Target, a DUF2787 domain-containing protein from Gammaproteobacteria: MNQAANLAMFAYKRAKPSHQLIELVKRSIGDVNYRGRITIRFQDSSYHPKGGGFHPVSITVEVKGSHIDLMEITDLIYEETGTPELVPDLAFDFANDVAFARFSGWLGMYLQETTELYGMWECNFIAYVEMSAYDQVQVKYS

Starting design, a 78-residue minibinder: MESREEIIRELIKELKEIVEKYPDDAEMLRKLRDKKLKEFFKKLSIEDILKIFAGYVIADHDDLKGIKAIIEVAEEML

Structure prediction before any mutation:
């Protein structure tokens, strides 16, 4: 059983992941006996540069025995016509206490506005999961 | 030169024009949205930028809904 203490998931400086996000991470990882970095990718297979759709989301955690540290969340977007390449739209780097918003650049997570943005992003992401917006969930061990 | 309120009103006006002209063209909506956000974010405080960006976040899967959400947030900031 992959034992991630709830307190371990909250071991970061500013933004606090919701109970729902923690449960989603646990469900996605499952009962694997692994220690190290795990990246979970949520994807909408119909997401298309011309038509839009649900942006891919990447969640990286570090598993250390019985607890899990949230390391990074990245929301990706197809940018620029004629160059169908995924780039970060939003990123929350909990390990380094910084966030990225595509048009604003890098910002400190200590800012109240950045913390509020994370909360809104997370609430929206959870709603998308509950709608089954992501038809592909991939787990990568490194 | 321009007041915060004047900047936000101009952004709203331009985004509404984009919605009116290209309501069914997701790619054009996205391109023009991004162009206007890049332009106007240079004139706004980080607090205001993040509020507007939050509007985009809550409907980012649908380019039309996304622009409309930004407009609604911007109108509330006035």
């Amino acid at each position: 059983m992959n034992q991630a203490a709830n307190l371990a998931m909250f071991a970061y400086k500013r933004a606090k992941p919701s109970h729902q996000l923690i449960e989603l991470v646990k469900r996605s990882i499952g009962d694997v006996n692994y220690r190290g970095r795990i990246t979970i990718r949520f994807q909408d297979s119909s997401y298309h540069p011309k038509g839009g759709g649900f942006h891919p989301v990447s969640i990286t955690v570090e598993v250390k025995g019985s607890h899990i540290d949230l390391m990074e969340i990245t929301d990706l977007i197809y940018e620029e016509t004629g160059t169908p390449e995924l780039v970060p739209d939003l990123a929350f780097d909990f390990a380094n206490d910084v966030a990225f918003a595509r048009f604003s650049g890098w910002l400190g997570m200590y800012l109240q506005e950045t913390t509020e943005l994370y909360g809104m992003w997370e609430c929206n992401f959870i709603a998308y999961v509950e709608m089954s917006a992501y038809d592909q969930v991939q787990v990568k061990y490194s | 030169m321009e007041s915060r309120e004047e900047i936000i009103r101009e952004l709203i006006k331009e985004l509404k024009e984009i919605v009116e002209k290209y309501p069914d063209d997701a790619e054009m909506l996205r391109k023009l949205r991004d162009k206007k956000l890049k332009e106007f974010f240079k004139k706004l405080s980080i607090e205001d930028i993040l509020k507007i960006f939050a509007g985009y976040v809550i409907a980012d899967h649908d380019d039309l809904k996304g622009i409309k959400a930004i407009i609604e947030v911007a109108e509330e900031m006035l």

The site spanned the target's P49–H55 loop, strand residues including D89 and L90, the R102–F103 loop, and a helical face from E113 to Y128. The binder met it mainly through helices 2 and 3 and the following loop. Nothing was measured: every structure was modelled, and every effect came from comparing predicted interfaces. Each round mutated the incumbent, the best design so far.

## Round 1

Helix 2 took A to R at position 26 and L to E at position 37. A26 had grazed target K50 and G51, while L37 lay against target F103. The variant was predicted to underperform the incumbent and was dropped. It could not be placed reliably on the target. Arginine near a lysine, or a carboxylate against an aromatic ring, could have been responsible.

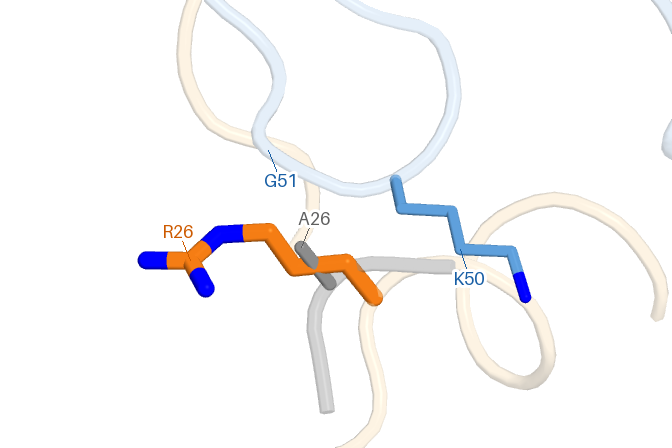
A to R at position 26 beside target K50 and G51, with the old side chain gray, the new one orange and target residues blue. Dashes in these pictures mark polar contacts in a single prediction; the text counts only contacts that most of the models share.

## Round 2

The mutation was D to Q at position 60, in the loop after helix 3. D60 had hydrogen-bonded to target H55 and Y128 but sat near the acidic D75 and D89. The change produced a predicted gain in binding and was kept. Q60 still hydrogen-bonded to H55, and removing the charge probably relieved repulsion.

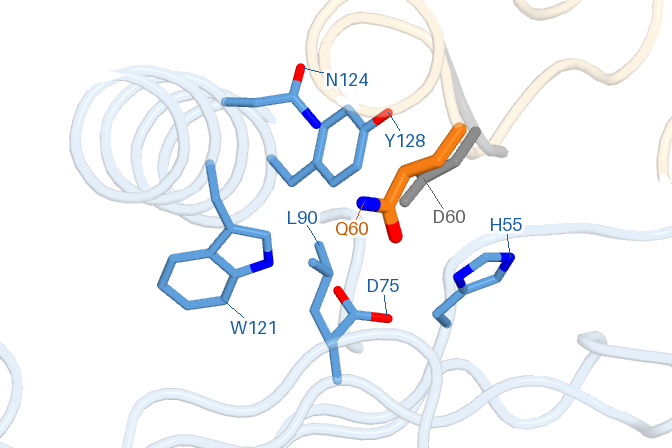
D to Q at position 60, with target H55, D75 and Y128.

## Round 3

Helix 3 took F to W at position 53, A to V at position 54 and V to N at position 57. F53 had contacted target L90, A101, R102 and L117; A54 touched M120, and V57 touched L117 and W121. Variant versus incumbent: predicted worse, discarded. W53 and V54 retained their predecessors' partners. N57 kept a backbone bond to target N124 but lost the hydrophobic packing, one plausible cost.

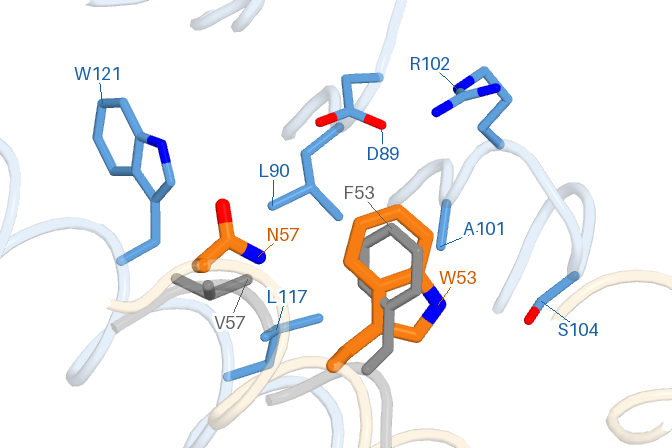
F to W at position 53 and V to N at position 57, with target L90, L117 and W121.

## Round 4

Helix 2 took R to K at position 30 and L to I at position 37. R30 had bonded to the target's P49 backbone and paired with E80; L37 rested on F103. The modelled interaction lost much of its strength, and the incumbent stayed. No dependable binding arrangement emerged. Both swaps were conservative, so shape may have mattered at one position or both.

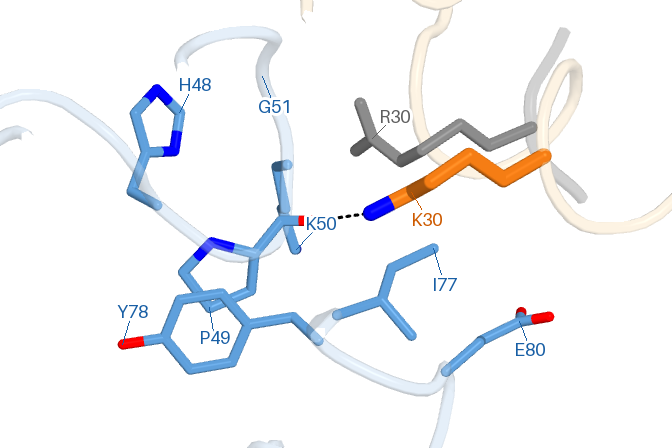
R to K at position 30, with target P49, Y78 and E80.

## Round 5

The mutations were K to R at position 51 and Y to K at position 56, in helix 3, and D to E at position 63, in helix 4. K51 had no stable partner, Y56 hydrogen-bonded to target D89, and D63 brushed target G52. This set was predicted to bind better and was carried forward. K56 formed a salt bridge with D89, despite nearby target R102, and E63 reached the G52 backbone; R51 remained unengaged. Either new bond could have helped.

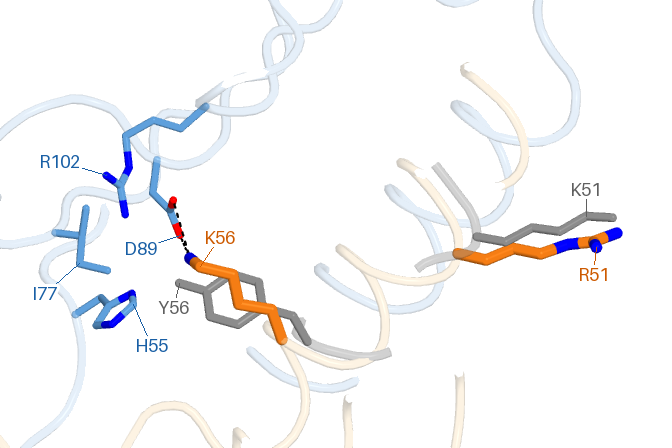
Y to K at position 56 and K to R at position 51, with target D89 and R102.

## Round 6

The mutations were L to T at position 50, F to Y at position 53 and E to Y at position 63. L50 had touched target L107 and E113, F53 occupied the L90/L117 patch, and E63 bonded to G52. Predicted binding fell far short of the incumbent's, which stood. T50 lost L107, Y63 lost the G52 bond, and Y53 added hydrogen bonds to D89 and the R102 backbone. Their separate effects were unresolved.

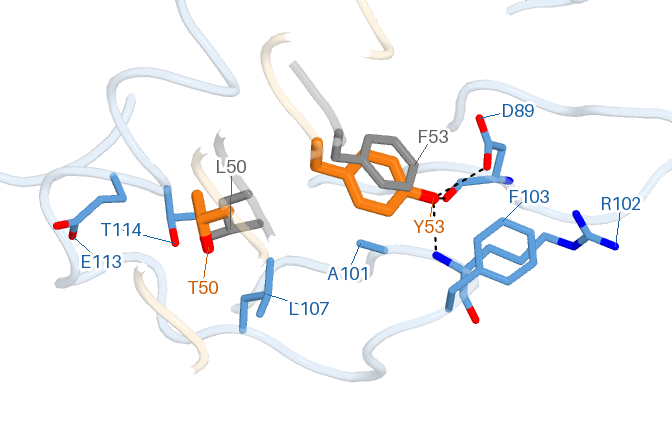
F to Y at position 53 and L to T at position 50, with target D89, R102 and L107.

## Round 7

The mutations were K to E at position 42, in helix 2, and Q to N at position 60. K42 had no lasting contact; Q60 touched target H55 and Y128. Together they produced a predicted gain and were retained. E42 stayed free, N60 held H55, and binder H61 engaged Y128. The shorter amide may have let the loop settle better.

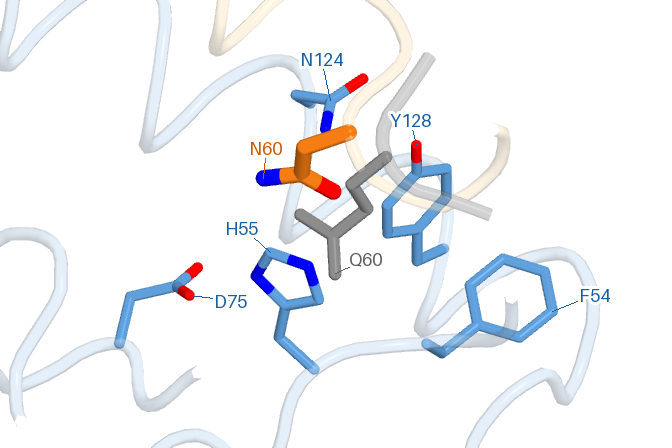
Q to N at position 60, with target H55, D75 and Y128.

## Round 8

The reversal, N to Q at position 60, replaced a residue that packed against target H55 and bonded to it through the backbone. The prediction came out worse, so N60 stayed. Q60 added bonds to target D75 and Y128, but binder H61 lost its Y128 packing and binder R51 lost a salt bridge to E113. With E42 unchanged, this isolated a preference for the shorter amide.

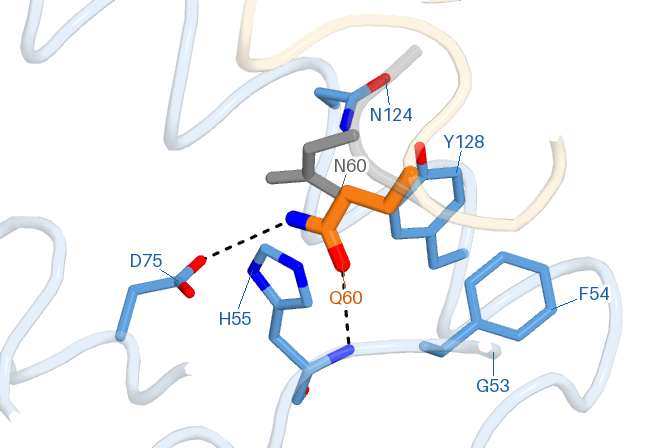
N to Q at position 60, with target H55, D75 and Y128.

## Round 9

The mutation was E to K at position 63, where glutamate now only skimmed target G51 and G52. The predicted interaction weakened sharply, and E63 was retained. K63 did hydrogen-bond to target H55, so the contacts left the loss unexplained.

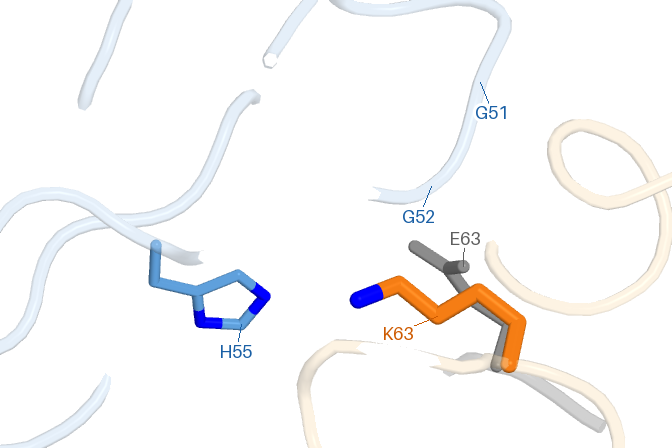
E to K at position 63, with target G51, G52 and H55.

## Round 10

Helix 2 took E to A at position 27, which had leaned on target K50. This was expected to bind about as well as the incumbent and was not adopted. A27 still touched K50, suggesting that the carboxylate added little.

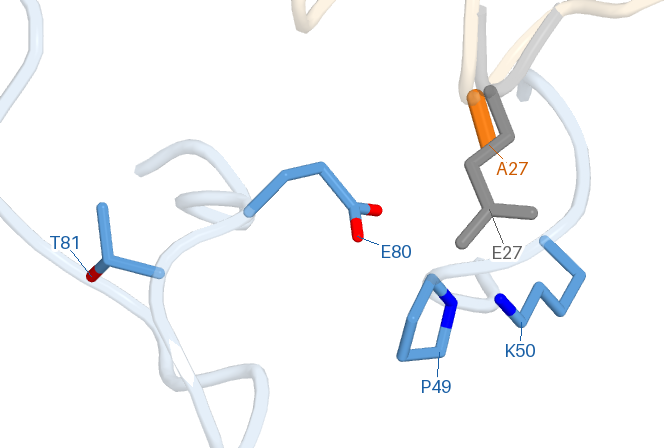
E to A at position 27, with target P49 and K50.

## Round 11

Helix 3 took I to F at position 46, E to Y at position 47 and F to Y at position 53. I46 had touched target L107, E47 abutted the like-charged E113, and F53 contacted the L90/L117 patch. The variant badly underperformed in the prediction and was set aside. F46 added target L111, and Y47 still touched E113. Y53 again gained hydrogen bonds, this time losing L117. Its hydroxyl may have suited the patch poorly, though it was never tested alone.

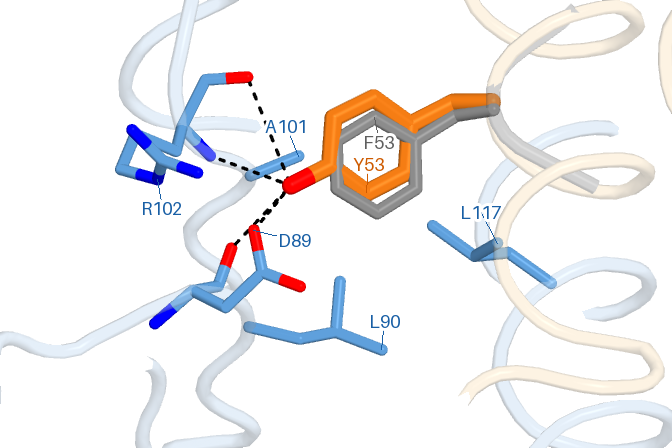
F to Y at position 53, with target D89, L90, R102 and L117.

## Round 12

The mutation was R to P at position 30. R30 had bonded to the target's P49 and Y78 backbones and rested against I77. Proline produced a predicted loss and was rejected. It made no persistent contact, lacking arginine's reach and hydrogen-bond donors, and may also have strained helix 2.

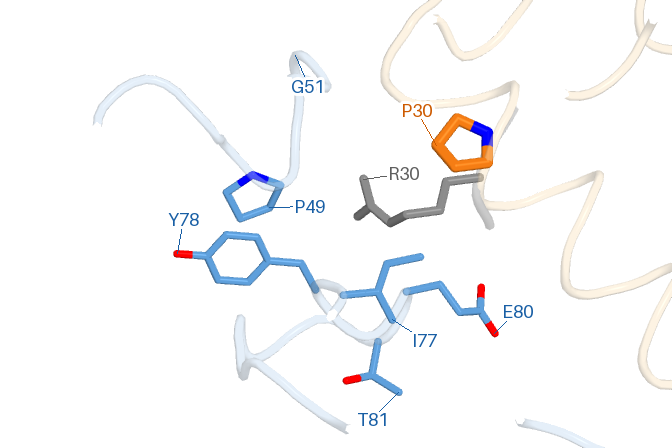
R to P at position 30, with target P49, I77 and Y78.

## Round 13

E to Y at position 63, beside target G51 and G52, was tried alone. Against the incumbent: predicted far worse, not kept. Y63 only brushed target Y47, G52, H55 and I77. With lysine also costly, the acid itself seemed important, although no contact showed why.

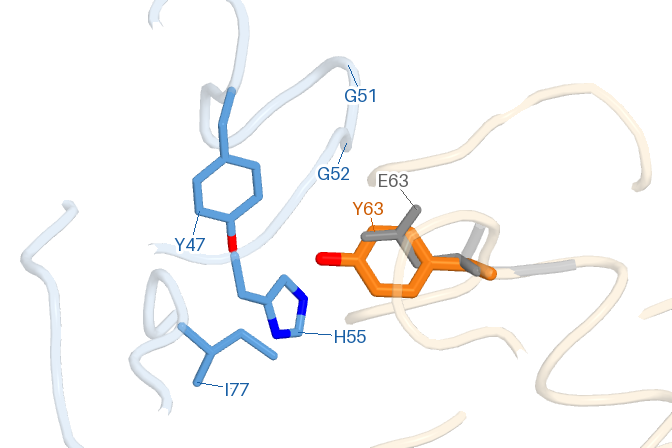
E to Y at position 63, with target Y47, G52 and H55.

## Round 14

R to E at position 30 replaced the side chain bonded to the target's P49 and Y78 backbones. The modelled interaction became much weaker, so R30 stayed. E30 made only glancing contacts, probably because a carboxylate cannot donate hydrogen bonds to backbone carbonyls.

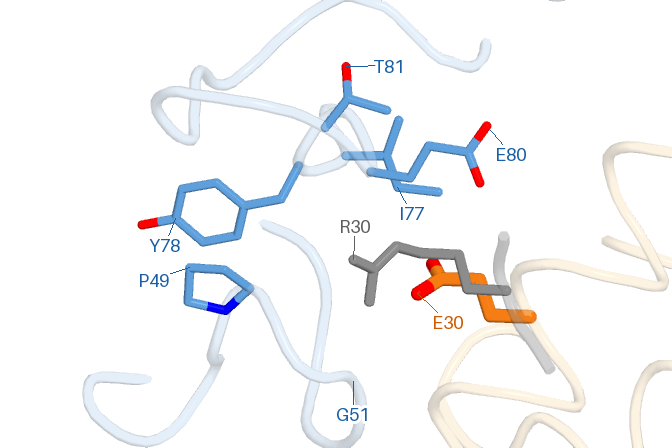
R to E at position 30, with target P49, Y78 and E80.

## Round 15

The mutations were D to S at position 34, F to M at position 53 and A to G at position 54. D34 had formed a salt bridge with target R102, F53 covered L90 and L117, and A54 met M120. The trio was predicted to bind far worse and was discarded. S34 lost the bridge, M53 kept only A101 and L117, and G54 scarcely reached M120. Any of these losses could have contributed.

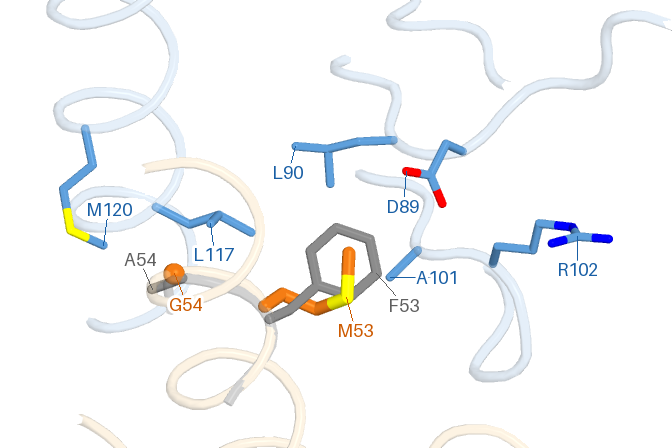
F to M at position 53 and A to G at position 54, with target L90, L117 and M120.

## Round 16

The mutation was I to V at position 46, which sat against target L107. Predicted binding paralleled the incumbent's, and I46 stayed. V46 preserved the contact, so the extra carbon appeared dispensable.

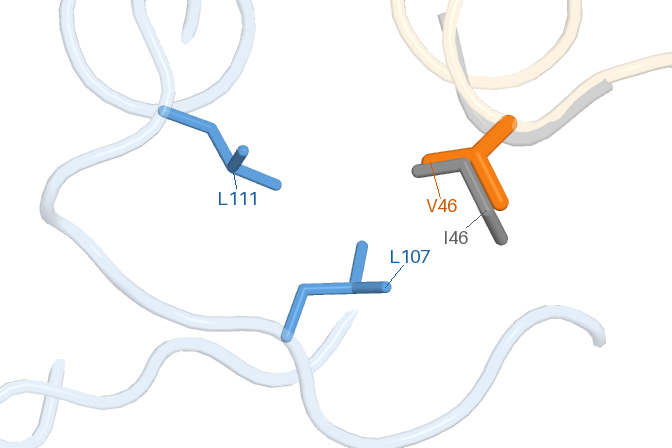
I to V at position 46, with target L107 and L111.

## Round 17

Helix 3 took I to Q at position 49, where isoleucine had just reached target S104. The mutation produced a predicted gain and was kept. Q49 hydrogen-bonded to S104, likely giving that hydroxyl a more suitable partner. Binder N60 also gained bonds to target H55 and D75.

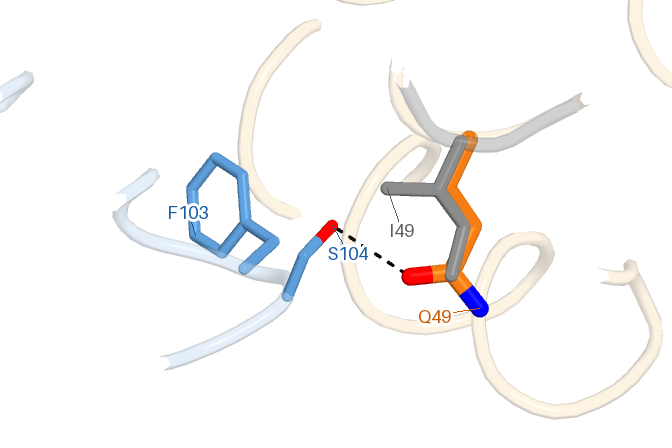
I to Q at position 49, with target F103 and S104.

## Final design and the target's preferences

The best design carried E42, Q49, R51, K56, N60 and E63, and was predicted to bind far better than the start.

Final sequence: MESREEIIRELIKELKEIVEKYPDDAEMLRKLRDKKLKEFFEKLSIEDQLRIFAGKVIANHDELKGIKAIIEVAEEML

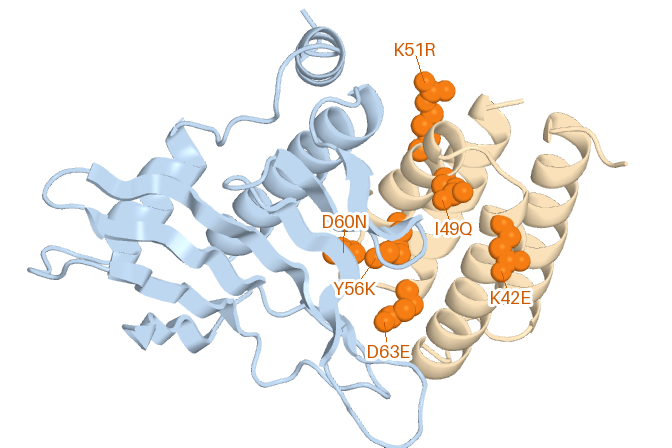
The final complex, with the target pale blue, the binder pale orange and side chains that differ from the start as orange spheres.

The predictions favored arginine at binder position 30 to reach the target's P49 and Y78 backbones, glutamine at 49 for S104, and a short, neutral amide at 60 near H55 and D75. They also favored keeping glutamate at 63.

Other support came only from grouped mutations or modelled contacts. Binder L37 and F41 covered target F103, while L50, F53, A54 and V57 supplied nonpolar packing across target L107, L90, L117, M120 and W121. Binder D34, R51 and K56 complemented target R102, E113 and D89, respectively, and binder H61 engaged target Y128. Positions 27 and 46 tolerated smaller side chains.

The predictions argued against proline or glutamate at 30, an acid at 60, and lysine or tyrosine at 63. Replacing F53 also warranted caution, since every variant that did so fared worse, though always with other mutations present.